Biochemist: Our target is a glutaredoxin from a Rickettsiales bacterium, a member of a family of small redox proteins. The binder is an antibody Fv, a heavy and a light variable domain, and residues are numbered straight along each chain. How does the starting design sit?

Target: MKKISIFTSLICPYCTTAKKVLVEQGHDYREIIVDGDQNSKNIMIKKSGGRKTVPQIFIDDFHIGGCEDLINAVNTGFFDKKINEK

Starting design: VH: EVKLVESGGGLGQPGGSLRLSCATSGFTLRKYAMNWARQPPGKALEWLGFIMGLANTETTEYSASVKGRFTISRDNSQGILYLQMNTLRAEDSATYYCARLYGYKLDYWGQGTSVTVSS VL: DVLMTQTPLSLPVSLGDQASISCRFSQSLLYSYVNNYLEWYLQKSGQSPKLLIYKASNRASGVPDRFSGSGSGTDFTLKISRVEAEDLGVYYCFQKYNLVYTFGGGTKLEIK

Predicted structure:
């Protein structure tokens, strides 16, 4: 089963929206809060190919992107394809 | 107001090429997945393909009937969506529509442009 | 390509009748999440298609409540509780699961 990760900050409206989208689609996710955690922020930057902003959403190691990318992926069926691929 | 206008239709020859355009206004093209569909005279609608929006703007998907022959692209700065139709066949004769995808739905459609491929 | 069967091909009615249109998938394993990506469109003569229902059961903005969508998995239904003249045209189910989208074969709603 593929795992969803989201990197966030505590005060982040786009992060709140992205988490709401995941819950509305019936998905569990692991939240990684980067505030005060430079190691987690560095991991986010490395895994996203240099993205320094939150949120960043992943399916295992596949980078979906930020909030707008997540919404587009859900609306087109791309997200469900990726989560259900072998 | 959202508006989509197809153009570039006309007469084509088997094995030849045509390029269709879809002029968009009233929204920021790069933010939306855009689709092409067609309808042969008196027949059902057929979805042809789409191009993803935002960070996935280069990602495309195609129906089996046109994959390898048709290419969807866009010019986000001019707000124009394109359908490049190569290796034309008589069965490609149809009215061609562009449509915007938002919130699980093809919410706006153009009026269509007619393509006829001589047999 | 995904195979969908839309029935009937033609549906003659009198105004005020209830109408029912069916859309079925032939391969259930490919359609585990199809409810999220099943839509209904109406195409009136000489016009481009217009959305009626999305996510199997949600009415699009401005669509009268006499239209309802139902179903899940492989079997979906569009119902019109009281057909009006403006409802005449060709209805299509449409699916977007697995990124290769497909229209059904269409159902012509017409006066008998």
């Amino acid at each position: 089963m593929k795992k969803i990760s989201i990197f966030t900050s505590l005060i982040c409206p786009y992060c709140t929206t992205a988490k709401k989208v995941l819950v509305e689609q019936g998905h569990d996710y692991r939240e990684i809060i980067v505030d005060g955690d430079q190691n987690s922020k560095n991991i986010m930057i490395k895994k996203s190919g240099g993205r320094k902003t939150v949120p960043q959403i992943f399916i295992d190691d596949f980078h979906i992107g930020g909030c707008e990318d997540l919404i587009n992926a859900v609306n087109t069926g791309f997200f469900d394809k990726k989560i259900n691929e072998k | 107001e959202v508006k989509l206008v197809e153009s570039g239709g006309g007469l084509g020859q088997p094995g030849g090429s045509l390029r269709l355009s879809c002029a968009t206004s009233g929204f920021t093209l790069r933010k939306y997945a855009m689709n092409w569909a067609r309808q042969p005279p008196g027949k059902a609608l057929e979805w042809l393909g789409f191009i993803m929006g935002l960070a996935n703007t280069e990602t495309t998907e195609y129906s089996a009937s046109v994959k390898g022959r048709f290419t969807i692209s866009r010019d986000n700065s001019q707000g124009i969506l394109y359908l490049q139709m190569n290796t034309l066949r008589a069965e490609d004769s149809a009215t061609y529509y562009c449509a915007r995808l938002y919130g699980y739905k093809l919410d706006y459609w153009g009026q269509g442009t007619s393509v006829t491929v001589s047999s | 390509d995904v195979l969908m069967t839309q029935t009937p091909l033609s549906l003659p009615v009198s105004l005020g009748d209830q109408a029912s249109i069916s859309c079925r998938f032939s391969q259930s394993l490919l359609y585990s999440y199809v409810n999220n990506y099943l839509e209904w469109y109406l195409q009136k003569s000489g016009q481009s298609p217009k959305l009626l229902i999305y996510k199997a059961s949600n009415r699009a903005s401005g669509v009268p409540d006499r239209f309802s969508g139902s179903g899940s998995g492989t079997d979906f239904t569009l119902k019109i509780s009281r057909v009006e003249a403006e409802d005449l045209g060709v209805y299509y189910c449409f699916q977007k699961y697995n990124l290769v989208y497909t229209f059904g074969g269409g159902t012509k709603l017409e006066i008998k």

Structural biologist: Both chains lean on the target's later helices and the loop at Gly77. In CDR-H2, H:Met52 lies against Thr76 and Phe78, H:Leu54 covers Glu68, and the backbones of H:Gly53 and H:Ala55 hydrogen-bond to Asn72 and Asp69. In CDR-H3, H:Leu101 rests on Asn75 and Thr76, while H:Tyr104 bonds to Gln25. From the light chain, L:Tyr37 bonds to Asp80 and the backbone of Val74, L:Leu99 covers Gly77, Phe78 and Lys81, and L:Tyr101 bonds to the backbone of Thr76. All of this, structures and effects alike, is what a structure prediction model expects, and real binding may differ.

Biochemist: The first round combines H:L54V and H:A55G in CDR-H2 with L:Y33L in CDR-L1. The old L:Tyr33 only grazes the target's Asp80. What happens?

Structural biologist: The trio is predicted to be helpful, so all three edits carry forward as the current lead. H:Val54 now sits against Asp69 instead of Glu68, H:Gly55 keeps its backbone bond to Asp69, and L:Leu33 makes fuller contact with Asp80. Perhaps the smaller side chains fit more closely, but the round can't say which edit matters.

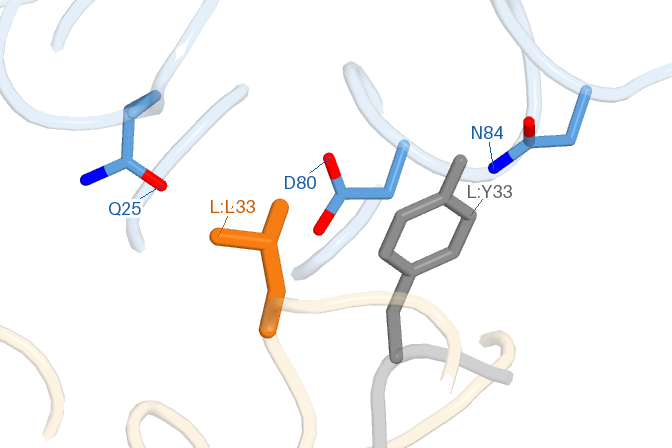
Close-up of L:Y33L, with the old side chain in gray, the new one in orange and the target's Gln25, Asp80 and Asn84 in blue. Only one of the repeated predictions is pictured each time, with dashes for its possible hydrogen bonds; the text goes by what most predictions agree on, which may be fewer bonds.

Biochemist: Next come three light-chain edits together: L:N36G in CDR-L1, and L:N98T and L:L99M in CDR-L3. L:Asn36 and L:Asn98 lie at the fringe, near Gln25 and Lys81, while L:Leu99 covers Gly77, Phe78 and Lys81.

Structural biologist: Together they are strongly disfavored by the calculation, and the current lead stays. The model no longer settles on a way for the binder to sit, so there are no new contacts to read. Disturbing the greasy contact of L:Leu99 is a plausible cause, but the edits aren't separated here.

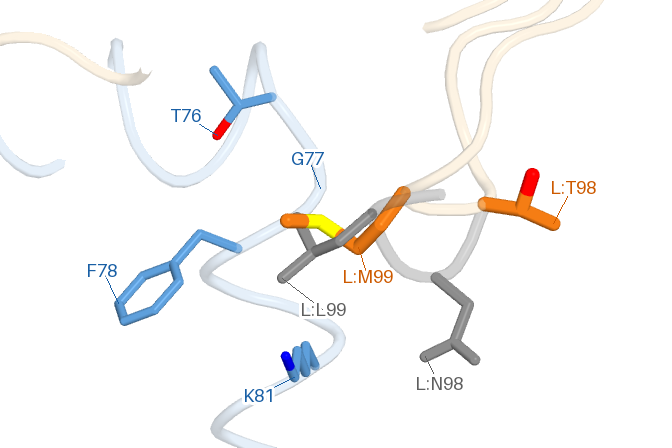
Close-up of L:L99M and L:N98T, with the target's Thr76, Gly77, Phe78 and Lys81.

Biochemist: Now L:L33Y alone, which puts tyrosine back in CDR-L1 where leucine touches Asp80.

Structural biologist: It is inferior by the score, and leucine stays. L:Tyr33 turns to the target's Gly26, bonding to its backbone, while L:Tyr37 loses its bond to the backbone of Val74. The likely reading is that the bulkier, more polar side chain finds a new partner at a neighbor's expense.

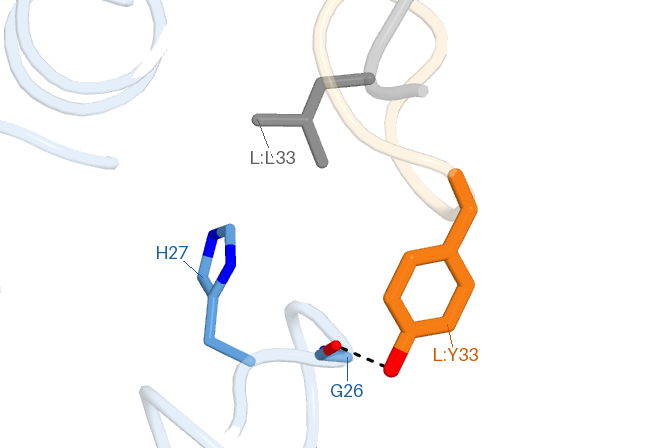
Close-up of L:L33Y, with the old binder laid onto the new pose and the target's Gly26 and His27 drawn.

Biochemist: What does L:L99I do in CDR-L3? The leucine there covers Gly77, Phe78 and Lys81.

Structural biologist: The swap is predicted to be harmless, no better and no worse, so the current lead is unchanged. L:Ile99 covers the same three residues. L:Tyr31 gains contact with Asp80, and L:Tyr37 drops its bond to the Val74 backbone. Isoleucine is as greasy as leucine and much the same size, which probably explains the tie.

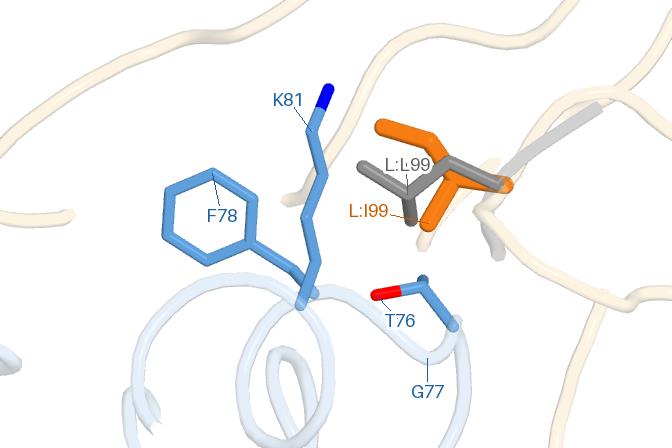
Close-up of L:L99I, with the target's Thr76, Gly77, Phe78 and Lys81.

Biochemist: Then L:Y101H, also in CDR-L3. That tyrosine's side chain bonds to the backbone of Thr76.

Structural biologist: This one is predicted to diminish binding severely, and L:Tyr101 stays. No dependable arrangement of the complex comes out. Histidine is aromatic too, but it is smaller and has no hydroxyl, so it may not replace the tyrosine's bond.

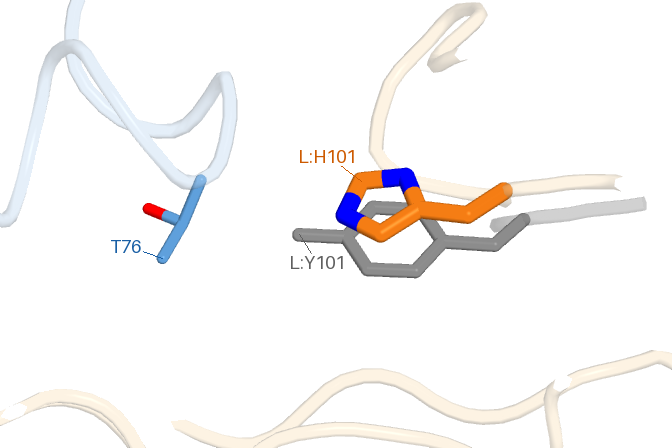
Close-up of L:Y101H, with the target's Thr76.

Biochemist: In CDR-H3, H:G103Q replaces a glycine that just reaches the target's Asn75.

Structural biologist: By the score it is neither superior nor inferior, and the current lead holds. H:Gln103 also just reaches Asn75, although L:Tyr37 loses its bond to the Val74 backbone. A longer polar side chain seems to be tolerated here without finding a partner.

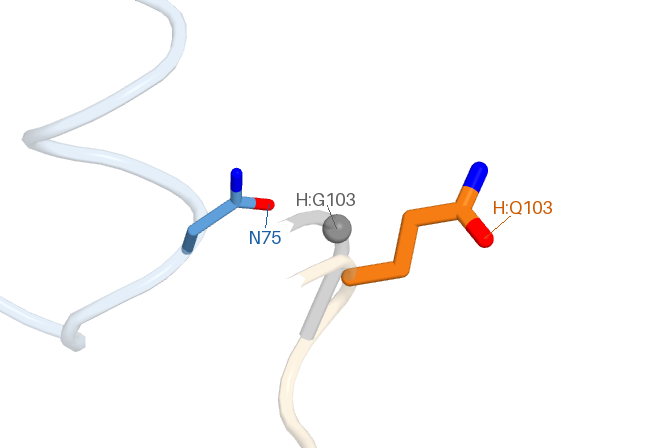
Close-up of H:G103Q, with the target's Asn75.

Biochemist: Back at the tyrosine that bonds to Thr76, the edit is L:Y101R.

Structural biologist: The calculation disfavors it heavily, and the current lead stands. Again the model gives no trustworthy placement. Arginine can hydrogen-bond, but it brings a positive charge and no aromatic ring, so bonding capacity alone probably isn't enough.

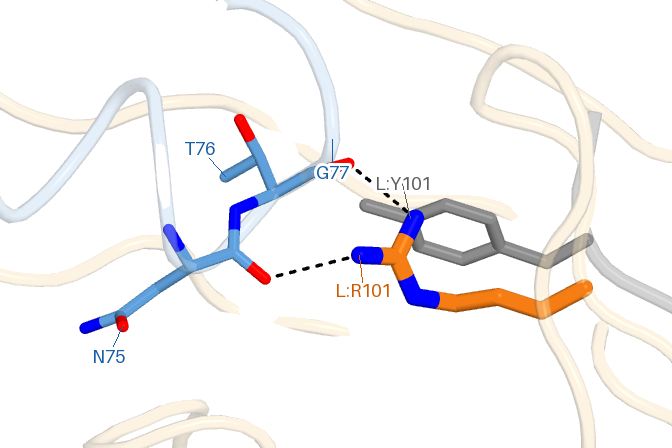
Close-up of L:Y101R, with the target's Asn75, Thr76 and Gly77.

Biochemist: And L:L99Y, which puts an aromatic residue where leucine covers Gly77, Phe78 and Lys81?

Structural biologist: It is predicted to be very harmful, so leucine remains. The placement is lost along with the contacts. Tyrosine is larger than leucine or isoleucine and carries a polar hydroxyl, so this spot may have little room for it.

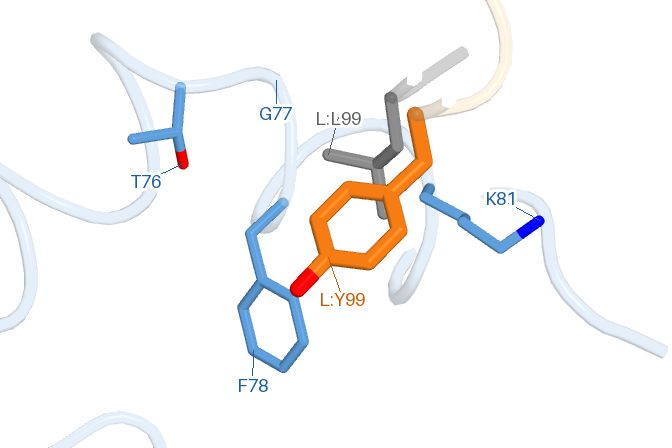
Close-up of L:L99Y, with the target's Thr76, Gly77, Phe78 and Lys81.

Biochemist: The next round joins H:K31N in CDR-H1, H:L101H in CDR-H3 and L:N36Y in CDR-L1. In the current lead, H:Lys31 forms a salt bridge with Glu68, H:Leu101 rests on Asn75 and Thr76, and L:Asn36 just reaches Gln25.

Structural biologist: The set is far inferior by the score and is dropped. No reliable pose emerges. Asparagine has no charge to offer Glu68, and histidine is more polar than leucine, so either change could hurt, but the round doesn't isolate a culprit.

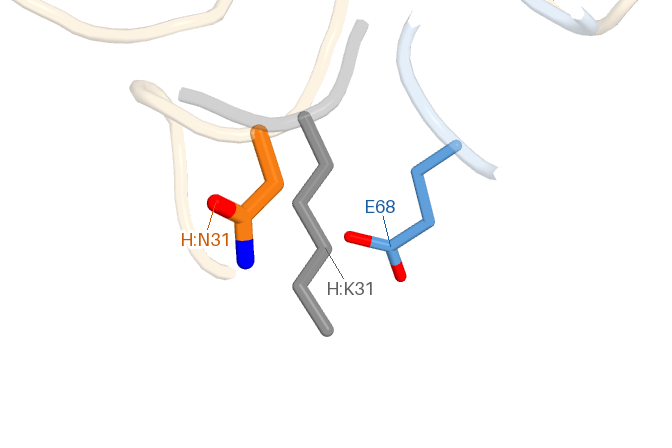
Close-up of H:K31N, with the variant laid onto the earlier design's pose and the target's Glu68 drawn.

Biochemist: H:F50M changes a CDR-H2 phenylalanine that has only slight contact with Thr76.

Structural biologist: Even so, it is predicted to diminish binding drastically, and the phenylalanine stays. The model can't place the variant with confidence. So slight a contact doesn't explain so large a drop. The aromatic ring may matter to the binder's own loop, but that is a guess.

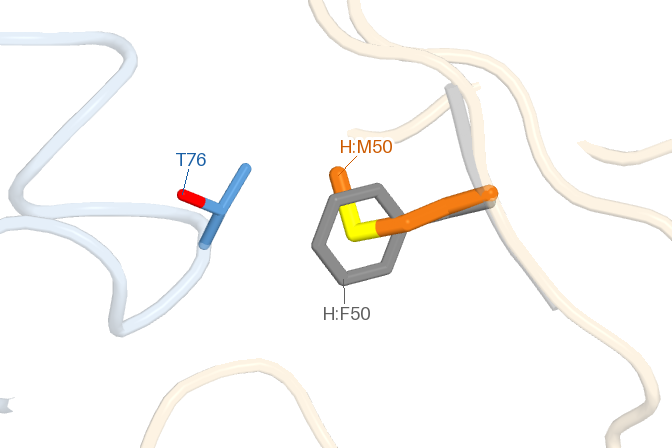
Close-up of H:F50M, with the variant laid onto the earlier design's pose and the target's Thr76 drawn.

Biochemist: L:Y101K puts lysine at the position facing the Thr76 backbone.

Structural biologist: It is strongly disfavored by the calculation, and the current lead is kept. Here too the pose is lost. Histidine, arginine and lysine all fail in the model at this position, and what they share is the lack of tyrosine's hydroxyl-bearing ring.

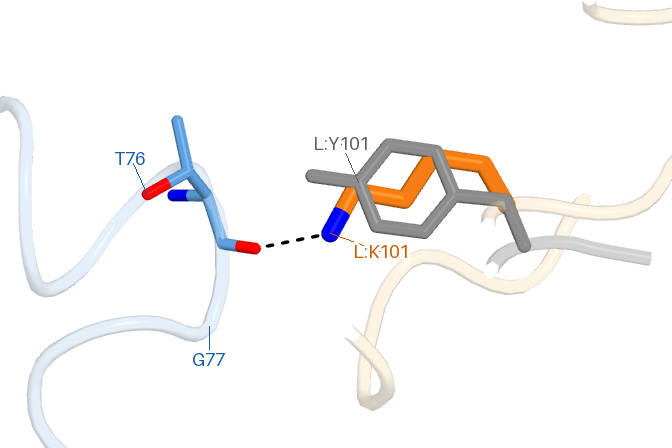
Close-up of L:Y101K, with the target's Thr76 and Gly77.

Biochemist: Now H:G53S in CDR-H2, where the glycine's backbone bonds to Asn72.

Structural biologist: This edit is predicted to boost binding greatly, and it becomes part of the current lead. H:Ser53 itself hardly meets Asn72, and the old backbone bond is gone, as is L:Tyr37's bond to Val74. The gains are nearby: H:Arg30 forms a salt bridge with Asp69, though it also lies near the like-charged Arg51, and H:Val54 reaches Phe62. Those new charged and greasy contacts may outweigh the losses.

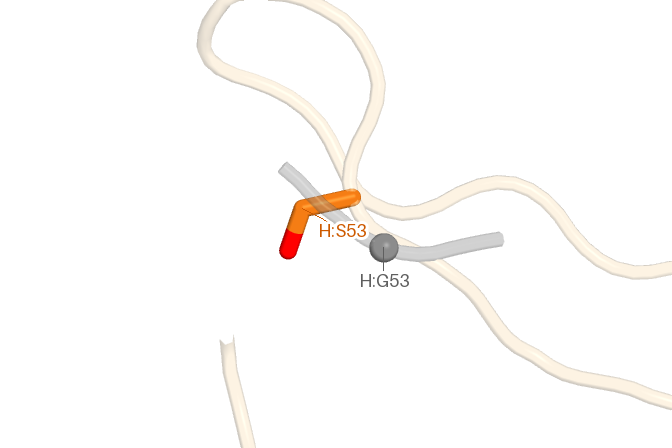
Close-up of H:G53S, with the old binder laid onto the new pose and no target residue close enough to be drawn.

Biochemist: On that lead, three edits arrive together: H:R30E in CDR-H1, H:N56W in CDR-H2 and L:L99T in CDR-L3. H:Arg30 pairs with Asp69, H:Asn56 bonds to Arg51 and the backbone of Ser48, and L:Leu99 covers Gly77, Phe78 and Lys81.

Structural biologist: As a group they are predicted to be severely harmful, and none is kept. The pose can't be trusted. Glutamate would set a negative charge against Asp69, tryptophan is far bulkier than asparagine, and threonine is smaller and more polar than leucine. Any of these could contribute, and the round can't apportion blame.

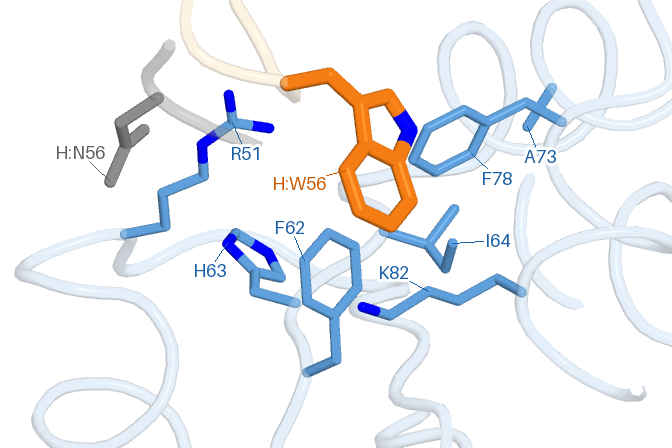
Close-up of H:N56W, with the variant laid onto the earlier design's pose and the target's Arg51, Phe62, His63, Ile64, Ala73, Phe78 and Lys82 drawn.

Biochemist: L:L33Y comes up again, this time with H:Ser53 in place. The leucine touches Asp80.

Structural biologist: Now it is predicted to be harmless, level with the current lead, which keeps its leucine. L:Tyr33 stays against Asp80 instead of turning to Gly26. The same edit costs something in one background and nothing in another, so the preference for leucine seems to depend on its surroundings.

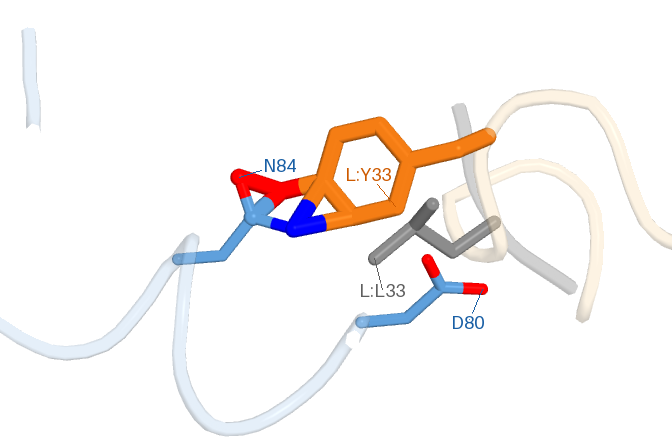
Close-up of L:L33Y, with the target's Asp80 and Asn84.

Biochemist: And H:G103D, in CDR-H3 beside Asn75?

Structural biologist: It is superior by the score and joins the current lead. H:Asp103 still has only a marginal contact with Asn75, while L:Tyr37 regains its bond to the backbone of Val74. That bond may help, but the contacts don't show how the aspartate would restore it.

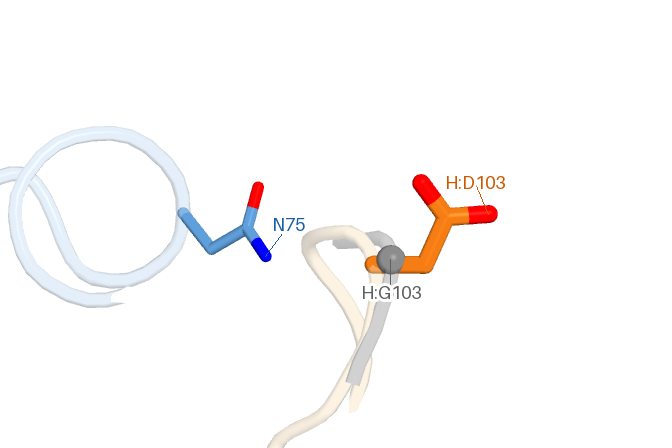
Close-up of H:G103D, with the target's Asn75.

Biochemist: Which design is the best overall, then?

Structural biologist: That last lead, with H:G53S, H:L54V, H:A55G, H:G103D and L:Y33L. It is predicted to bind far better than the starting design.

Best design: VH: EVKLVESGGGLGQPGGSLRLSCATSGFTLRKYAMNWARQPPGKALEWLGFIMSVGNTETTEYSASVKGRFTISRDNSQGILYLQMNTLRAEDSATYYCARLYDYKLDYWGQGTSVTVSS VL: DVLMTQTPLSLPVSLGDQASISCRFSQSLLYSLVNNYLEWYLQKSGQSPKLLIYKASNRASGVPDRFSGSGSGTDFTLKISRVEAEDLGVYYCFQKYNLVYTFGGGTKLEIK

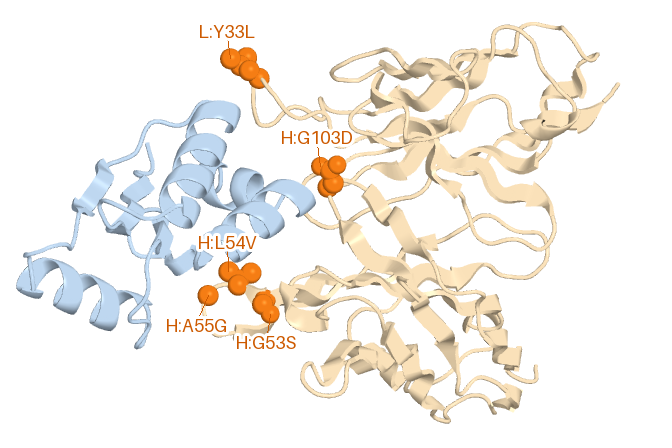
The whole final complex, with the target in pale blue, the binder in pale orange and the side chains that differ from the start as orange spheres.

Biochemist: So what does this target want from a binder?

Structural biologist: The predictions favor a greasy, aliphatic side chain at L:99, against Gly77, Phe78 and Lys81. Leucine and isoleucine serve equally, tyrosine fails, and methionine and threonine appear only in failing groups. They favor tyrosine at L:101, bonded to the Thr76 backbone, over histidine, arginine or lysine. L:33 accepts leucine or tyrosine, depending on its surroundings.

Biochemist: And the heavy chain?

Structural biologist: In CDR-H2, keep phenylalanine at H:50 and favor serine at H:53. A small greasy residue at H:54 suits Phe62 and Phe78, and H:Gly55 bonds through its backbone to Arg51 and Ile64, though those two edits were never tested apart. Positive charges at H:30 and H:31 suit Asp69 and Glu68, H:Asn56 suits Ser48 and Arg51, and leucine at H:101 suits Asn75 and Thr76. Replacing these fails only in groups, so that advice is more tentative. At H:103, aspartate is favored in the later lead, while glutamine is merely tolerated in an earlier one. Above all, the model warns against charge or bulk where the light chain meets Thr76 to Phe78.